The target is a LexA repressor DNA-binding domain-containing protein from a Bacillota bacterium, possibly just one domain of it.

Target sequence: MINNKKFELLETILEFINDNYFSPTTTELTNILDIETEEKTSELLKELENLGLIEKKHSKSRNLALTYKGRKLLSNNMR

Starting nanobody, numbered sequentially along the chain: QVQLVESGGGLVQAGGTLKLSCAASGSISSFILMAWYRQAPGKQRELVASIFRSGSANYADSVKGRFTISKDNAENTLYLRMNSLKPEDTAVYYCKAFEVIGRELYDYWGQGTQVTVSS

All structures here are computed, and every verdict on binding comes from calculation rather than experiment.

The first mutant is R103V, in the binder's CDR3, where Arg103 rests against target Phe22 and hydrogen-bonds through its backbone to target Arg62. It is expected to be a weaker binder than the starting design, which stays the best design so far. Valine keeps both interactions, so the contacts do not explain the drop.

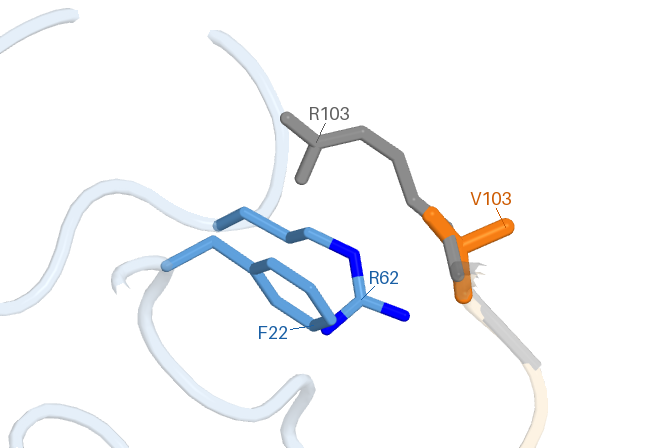
R103V beside target Phe22 and Arg62, with the old side chain in gray, the new one in orange and target residues in blue. The close-ups each come from a single predicted structure, whose polar contacts are dashed; only those that persist from model to model count as bonds in the text.

S54T changes a CDR2 serine that hydrogen-bonds to target Glu15. This mutant is expected to be a much weaker binder, and the model cannot place it reliably on the target. Threonine retains the hydroxyl, but its extra methyl group may crowd the site or turn the hydroxyl away from the glutamate.

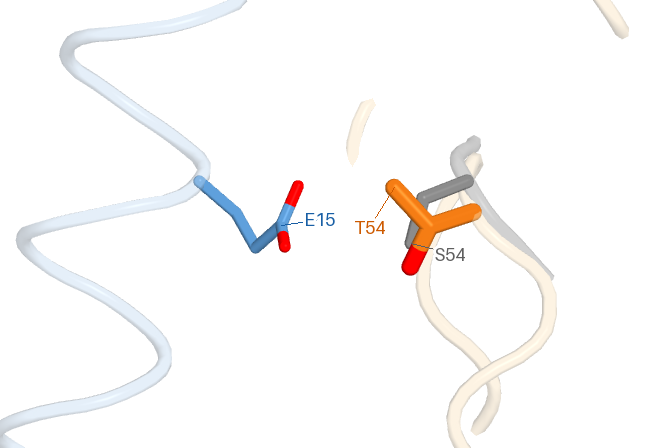
S54T with target Glu15.

In L33Q+F52L, the binder's Leu33 in CDR1 only grazes target Ile32, while its Phe52 in CDR2 lies across Glu11, Thr12 and Glu15 on a target helix. A much weaker binder is expected. No dependable docking arrangement emerges, and this mutant cannot separate the effect of the polar glutamine from that of losing the ring.

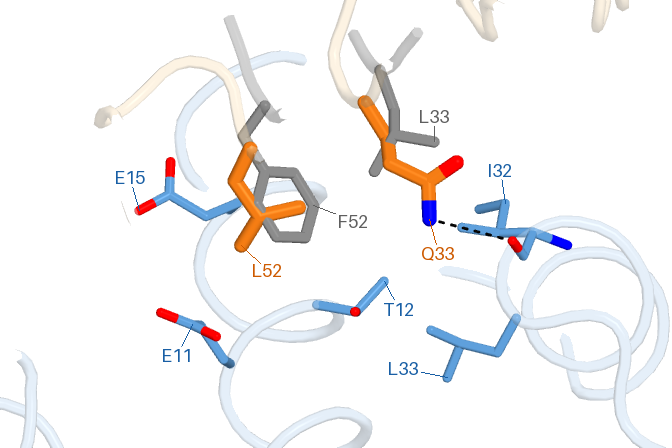
L33Q+F52L among target Glu11, Thr12, Glu15, Ile32 and Leu33.

V100G+R103M alters CDR3 at Val100, which sits against target Phe16 and Asn20, and at Arg103, next to target Phe22 and Arg62. The pair is expected to give a much weaker binder, and its placement is uncertain. Glycine removes a hydrophobic side chain and may loosen the loop, though the methionine could also contribute.

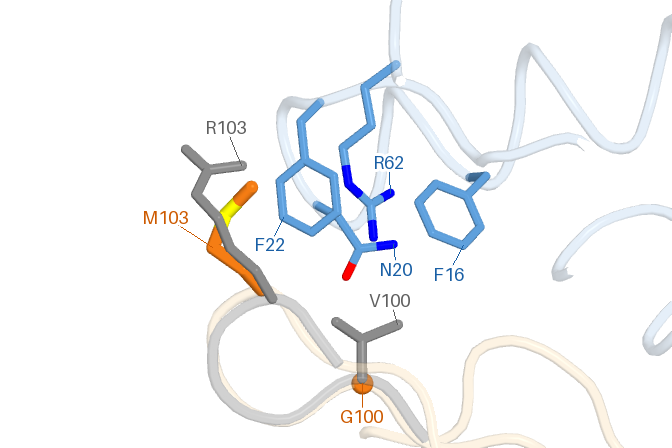
V100G+R103M laid onto the earlier design's pose, with target Phe16, Asn20, Phe22 and Arg62.

F52L+R103I replaces both the ring over target Glu11, Thr12 and Glu15 and the arginine by target Phe22. It too is expected to be a much weaker binder, with no settled position on the target. Isoleucine branches near the backbone like the unfavorable valine at 103, which makes it a suspect, but neither swap is isolated here.

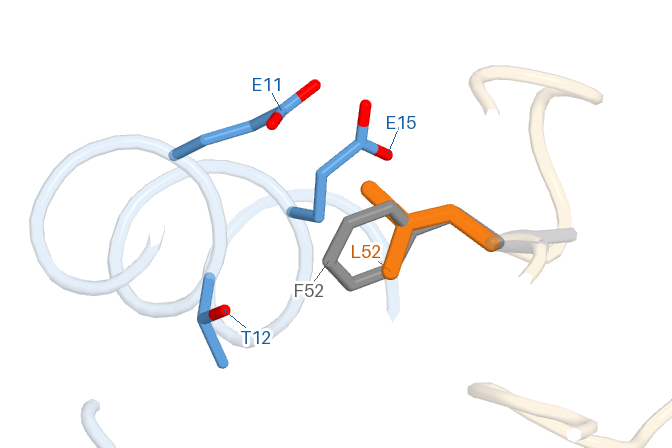
The F52L swap laid onto the earlier design's pose, with target Glu11, Thr12 and Glu15.

F52L on its own changes only the side chain facing target Glu11, Thr12 and Glu15. This mutant is expected to be a much stronger binder, and it becomes the best design so far. Leu52 nestles against both glutamates. The binder's Ile32 now reaches target Glu15 and the Ser54 backbone gains a hydrogen bond to it, while bonds from binder Asn58 to target Glu11 and binder Lys96 to target Asn31 disappear. The smaller side chain probably lets the loops settle closer around Glu15. The earlier losses with F52L therefore seem to arise from its partner swaps, at least in those combinations.

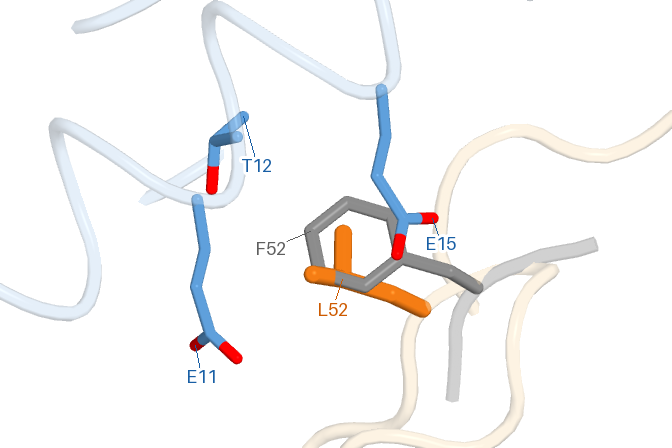
F52L against target Glu11, Thr12 and Glu15.

With Leu52 carried forward, L105I changes a CDR3 leucine that leans on target Glu28 and Ile32. The expectation is a much weaker binder, for which the model finds no convincing fit. The two side chains match in size and are both hydrophobic, so the position of the branch probably matters.

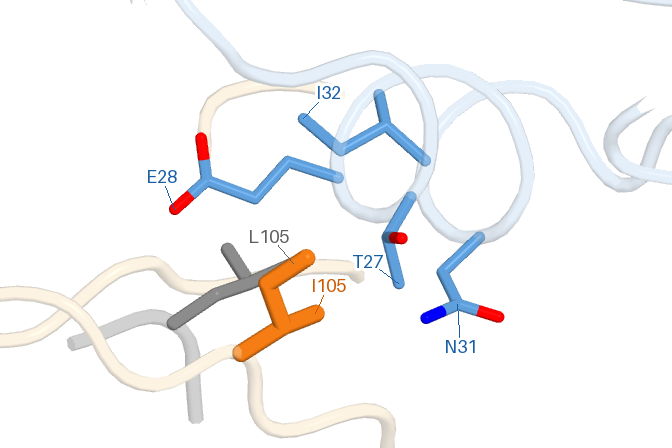
L105I near target Thr27, Glu28, Asn31 and Ile32.

L33I+L52F swaps the binder leucine now touching target Ile32 and the one against target Glu11 and Glu15. Relative to the best design so far, it is expected to be a much weaker binder. Ile33 keeps its contact and Phe52 again spans Glu11, Thr12 and Glu15. Hydrogen bonds of the starting design to target Glu11 and Asn31 return, while the added contacts around Glu15 vanish. This largely reverses the effect of F52L, pointing to the ring as the likely cause.

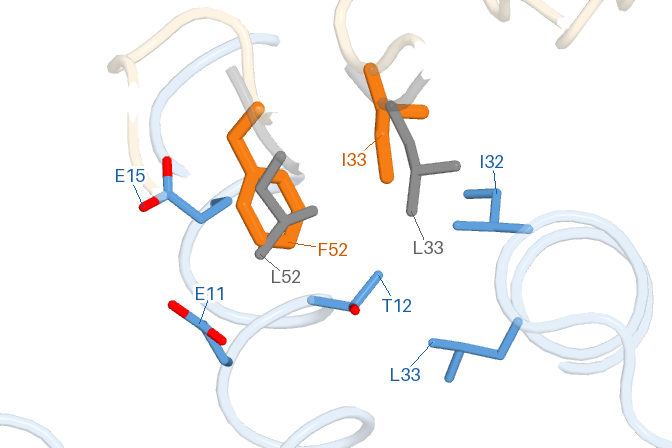
L33I+L52F with target Glu11, Thr12, Glu15, Ile32 and Leu33.

R53K+D107A involves binder Arg53, which forms a salt bridge with target Asp19, and binder Asp107, which reached target Asn31 at the start but now has no lasting contact. The mutant is expected to be a stronger binder and takes over as the best design so far, so both swaps join Leu52. Lys53 preserves the salt bridge, and Ala107 makes no persistent contact. Shedding a negative charge may help against this acidic face, but the contacts show no clear cause and neither swap is tested alone.

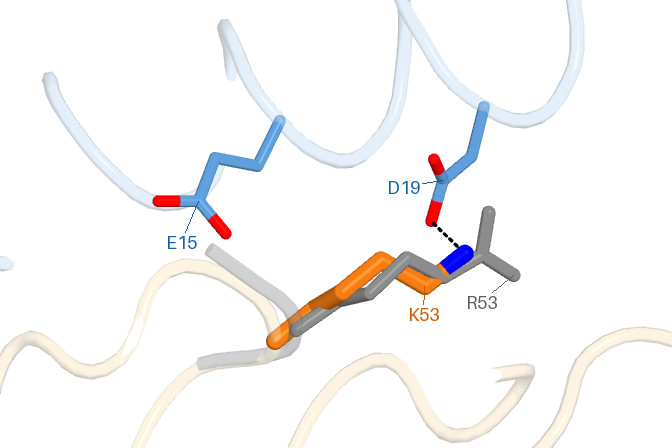
The R53K swap beside target Glu15 and Asp19.

L52F+L105R replaces Leu52, which in the current design meets target Thr12 as well as Glu11 and Glu15, and Leu105, against target Glu28 and Ile32. It is expected to be a much weaker binder, and its docking is unresolved. Arginine might in principle pair with Glu28, but it may suit the nonpolar target Ile32 poorly. Phe52 is already disfavored, so the blame cannot be apportioned.

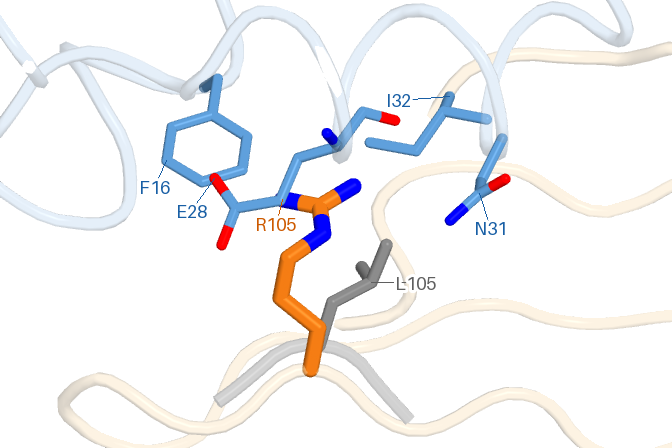
The L105R swap laid onto the earlier design's pose, with target Phe16, Glu28, Asn31 and Ile32.

L105Y changes only the binder leucine that meets target Glu28 and Ile32. A much weaker binder is expected here as well, with no trustworthy model of the complex. The tyrosine ring may be too bulky, or its hydroxyl poorly accommodated.

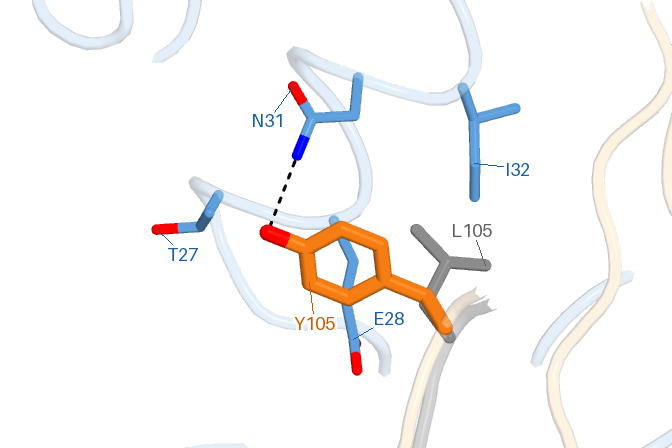
L105Y near target Thr27, Glu28, Asn31 and Ile32.

L105F puts a ring without a hydroxyl in place of that same leucine, by target Glu28 and Ile32. This mutant is also expected to be a much weaker binder and again cannot be positioned with certainty. The hydroxyl alone is thus unlikely to explain the tyrosine result. Together with L105I, this suggests a site that selects for leucine's particular shape.

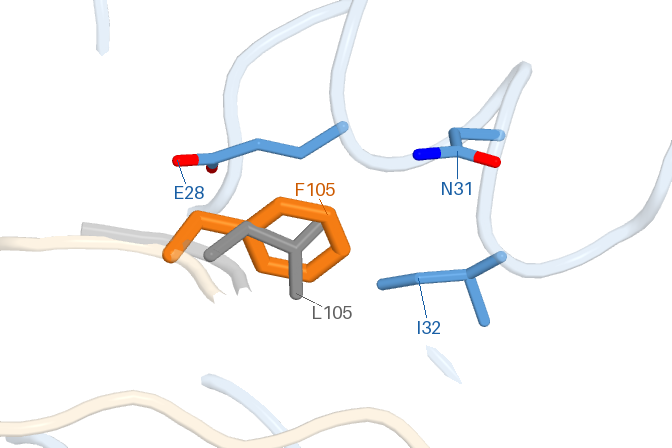
L105F with target Glu28, Asn31 and Ile32.

L33M+R103A changes binder Leu33, against target Ile32, and binder Arg103, which touches target Phe22 and keeps its backbone bond to Arg62 despite their neighboring positive charges. The result is expected to be a much weaker binder. Met33 and Ala103 still touch Ile32 and Phe22, respectively, and the charge repulsion goes, but so does the bond to Arg62. Further off, binder Tyr37 loses its hydrogen bond to target Asp34, binder Leu47 leaves that residue, and the Ser54 backbone releases target Glu15. The nanobody may have shifted as a whole, through either swap or both.

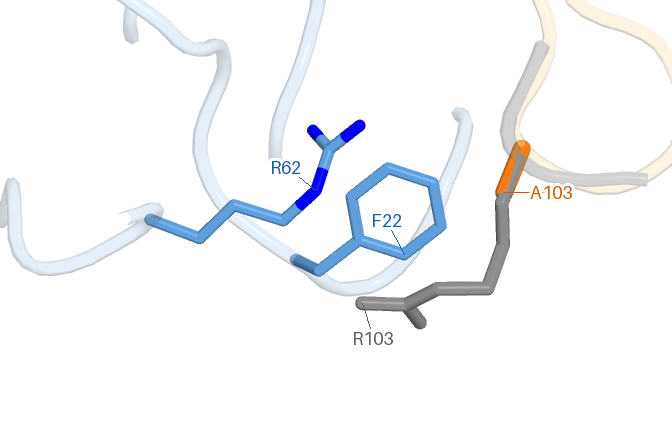
The R103A swap with target Phe22 and Arg62.

L33Q+G102D swaps the binder leucine next to target Ile32 and a CDR3 glycine with no regular target contact. It is expected to be about as strong a binder as the best design so far, and neither swap is kept. Gln33 stays against target Ile32 and adds a hydrogen bond to its backbone, while Asp102 remains unengaged. Glutamine is tolerated here, unlike in L33Q+F52L, so its effect may depend on the surrounding sequence.

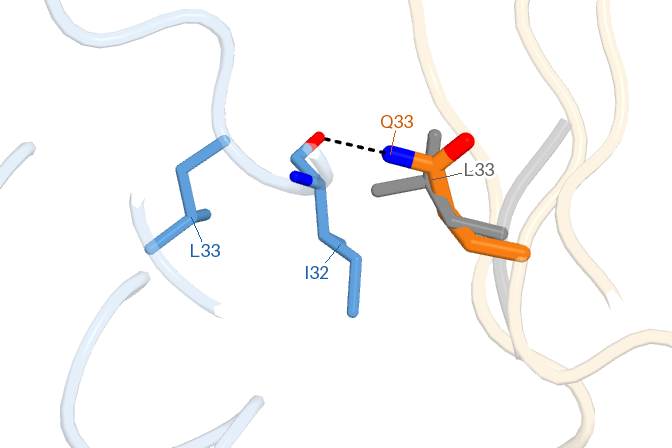
The L33Q swap beside target Ile32 and Leu33.

In N58L+R103Y, binder Asn58 starts out hydrogen-bonded to target Asn4 and Arg79 and touching Glu8, with Arg103 by target Phe22 and Arg62. This mutant is expected to be a much weaker binder. Tyr103 retains the Phe22 contact and the backbone bond, but Leu58 keeps only Glu8. Binder Ile32 also slips off target Glu15, and the bond from binder Tyr37 to target Asp34 breaks. Losing the hydrogen-bonding amide at 58 is a plausible cause, although the tyrosine may share responsibility.

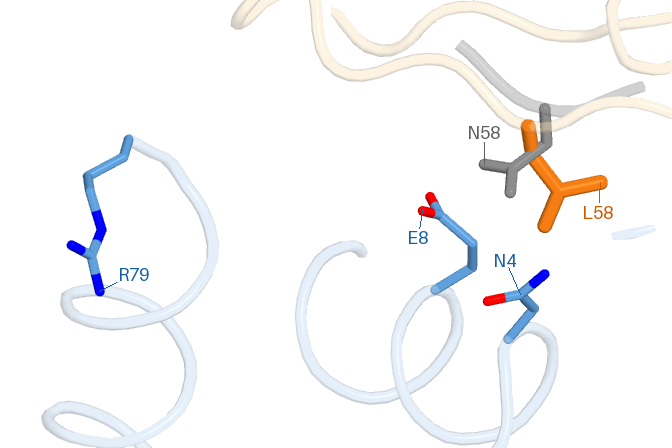
The N58L swap with target Asn4, Glu8 and Arg79.

I32Y+R103F brings aromatic rings to binder Ile32, which lies against target Glu15 and Phe16, and to Arg103, beside target Phe22 and Arg62. It is expected to be a much weaker binder, with no well-defined binding mode. Tyrosine may overfill the space by the target helix, but every other mutant lacking Arg103 also loses ground, so the cause remains open.

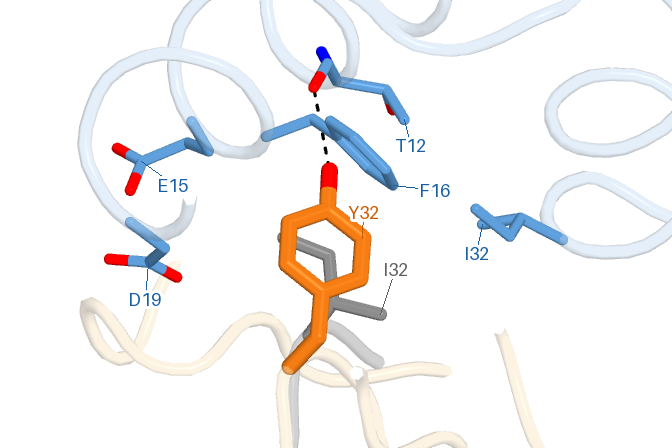
The I32Y swap among target Thr12, Glu15, Phe16, Asp19 and Ile32.

K53R+N58P changes the binder lysine paired with target Asp19 and the asparagine that meets target Asn4, Glu8 and Arg79. Again a much weaker binder is expected. Arg53 maintains the salt bridge, whereas Pro58 touches Glu8 without the hydrogen bonds. As with N58L+R103Y, binder Ile32 loses target Glu15 and binder Tyr37 loses its bond to Asp34. The repeated pattern suggests that Asn58 helps orient the nanobody, though it is never swapped alone.

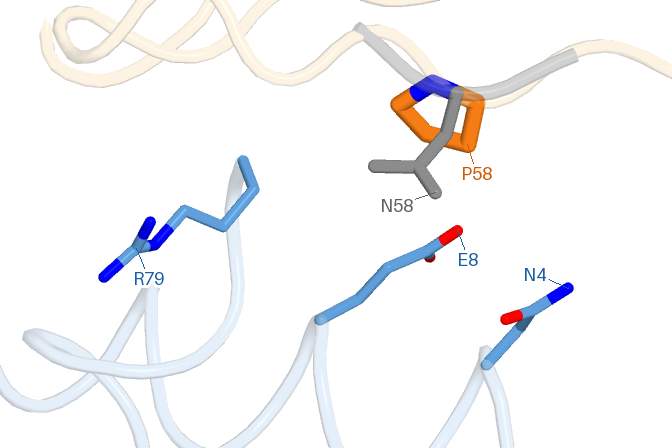
The N58P swap with target Asn4, Glu8 and Arg79.

The best design overall is F52L+R53K+D107A. It is expected to be a much stronger binder than the starting nanobody, and its interface is modelled with confidence.

Final sequence: QVQLVESGGGLVQAGGTLKLSCAASGSISSFILMAWYRQAPGKQRELVASILKSGSANYADSVKGRFTISKDNAENTLYLRMNSLKPEDTAVYYCKAFEVIGRELYAYWGQGTQVTVSS

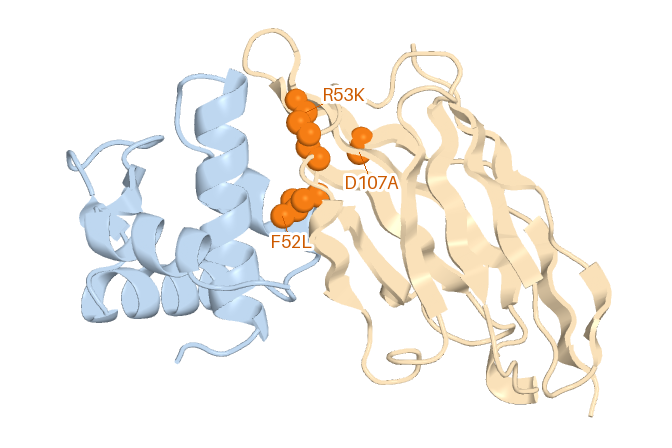
The whole final complex, with the target in pale blue, the binder in pale orange and side chains that differ from the start as orange spheres.

For this target, the predictions favor a close fit to the helix bearing Glu11, Glu15 and Asp19. On the binder, that means leucine rather than phenylalanine at 52, a small serine at 54 for Glu15, and a positive residue at 53 for Asp19, with lysine favored in combination with Ala107. Asn58 supplies an amide for target Asn4 and Arg79, while Ser56 bonds to target Glu11.

Nonpolar binder side chains carry much of the rest: Ile32 and Val100 at target Phe16, Phe98 at target Asn31 and Ile32, and Leu105 at target Glu28 and Ile32. Framework Tyr37 and Leu47, never varied, meet target Asp34. Arginine is favored at 103 despite the nearby target Arg62. The predictions argue most directly against threonine at 54, valine at 103, and isoleucine or an aromatic ring at 105. Evidence against glycine at 100, tyrosine at 32 and losing the amide at 58 is less certain, because it comes only from paired swaps.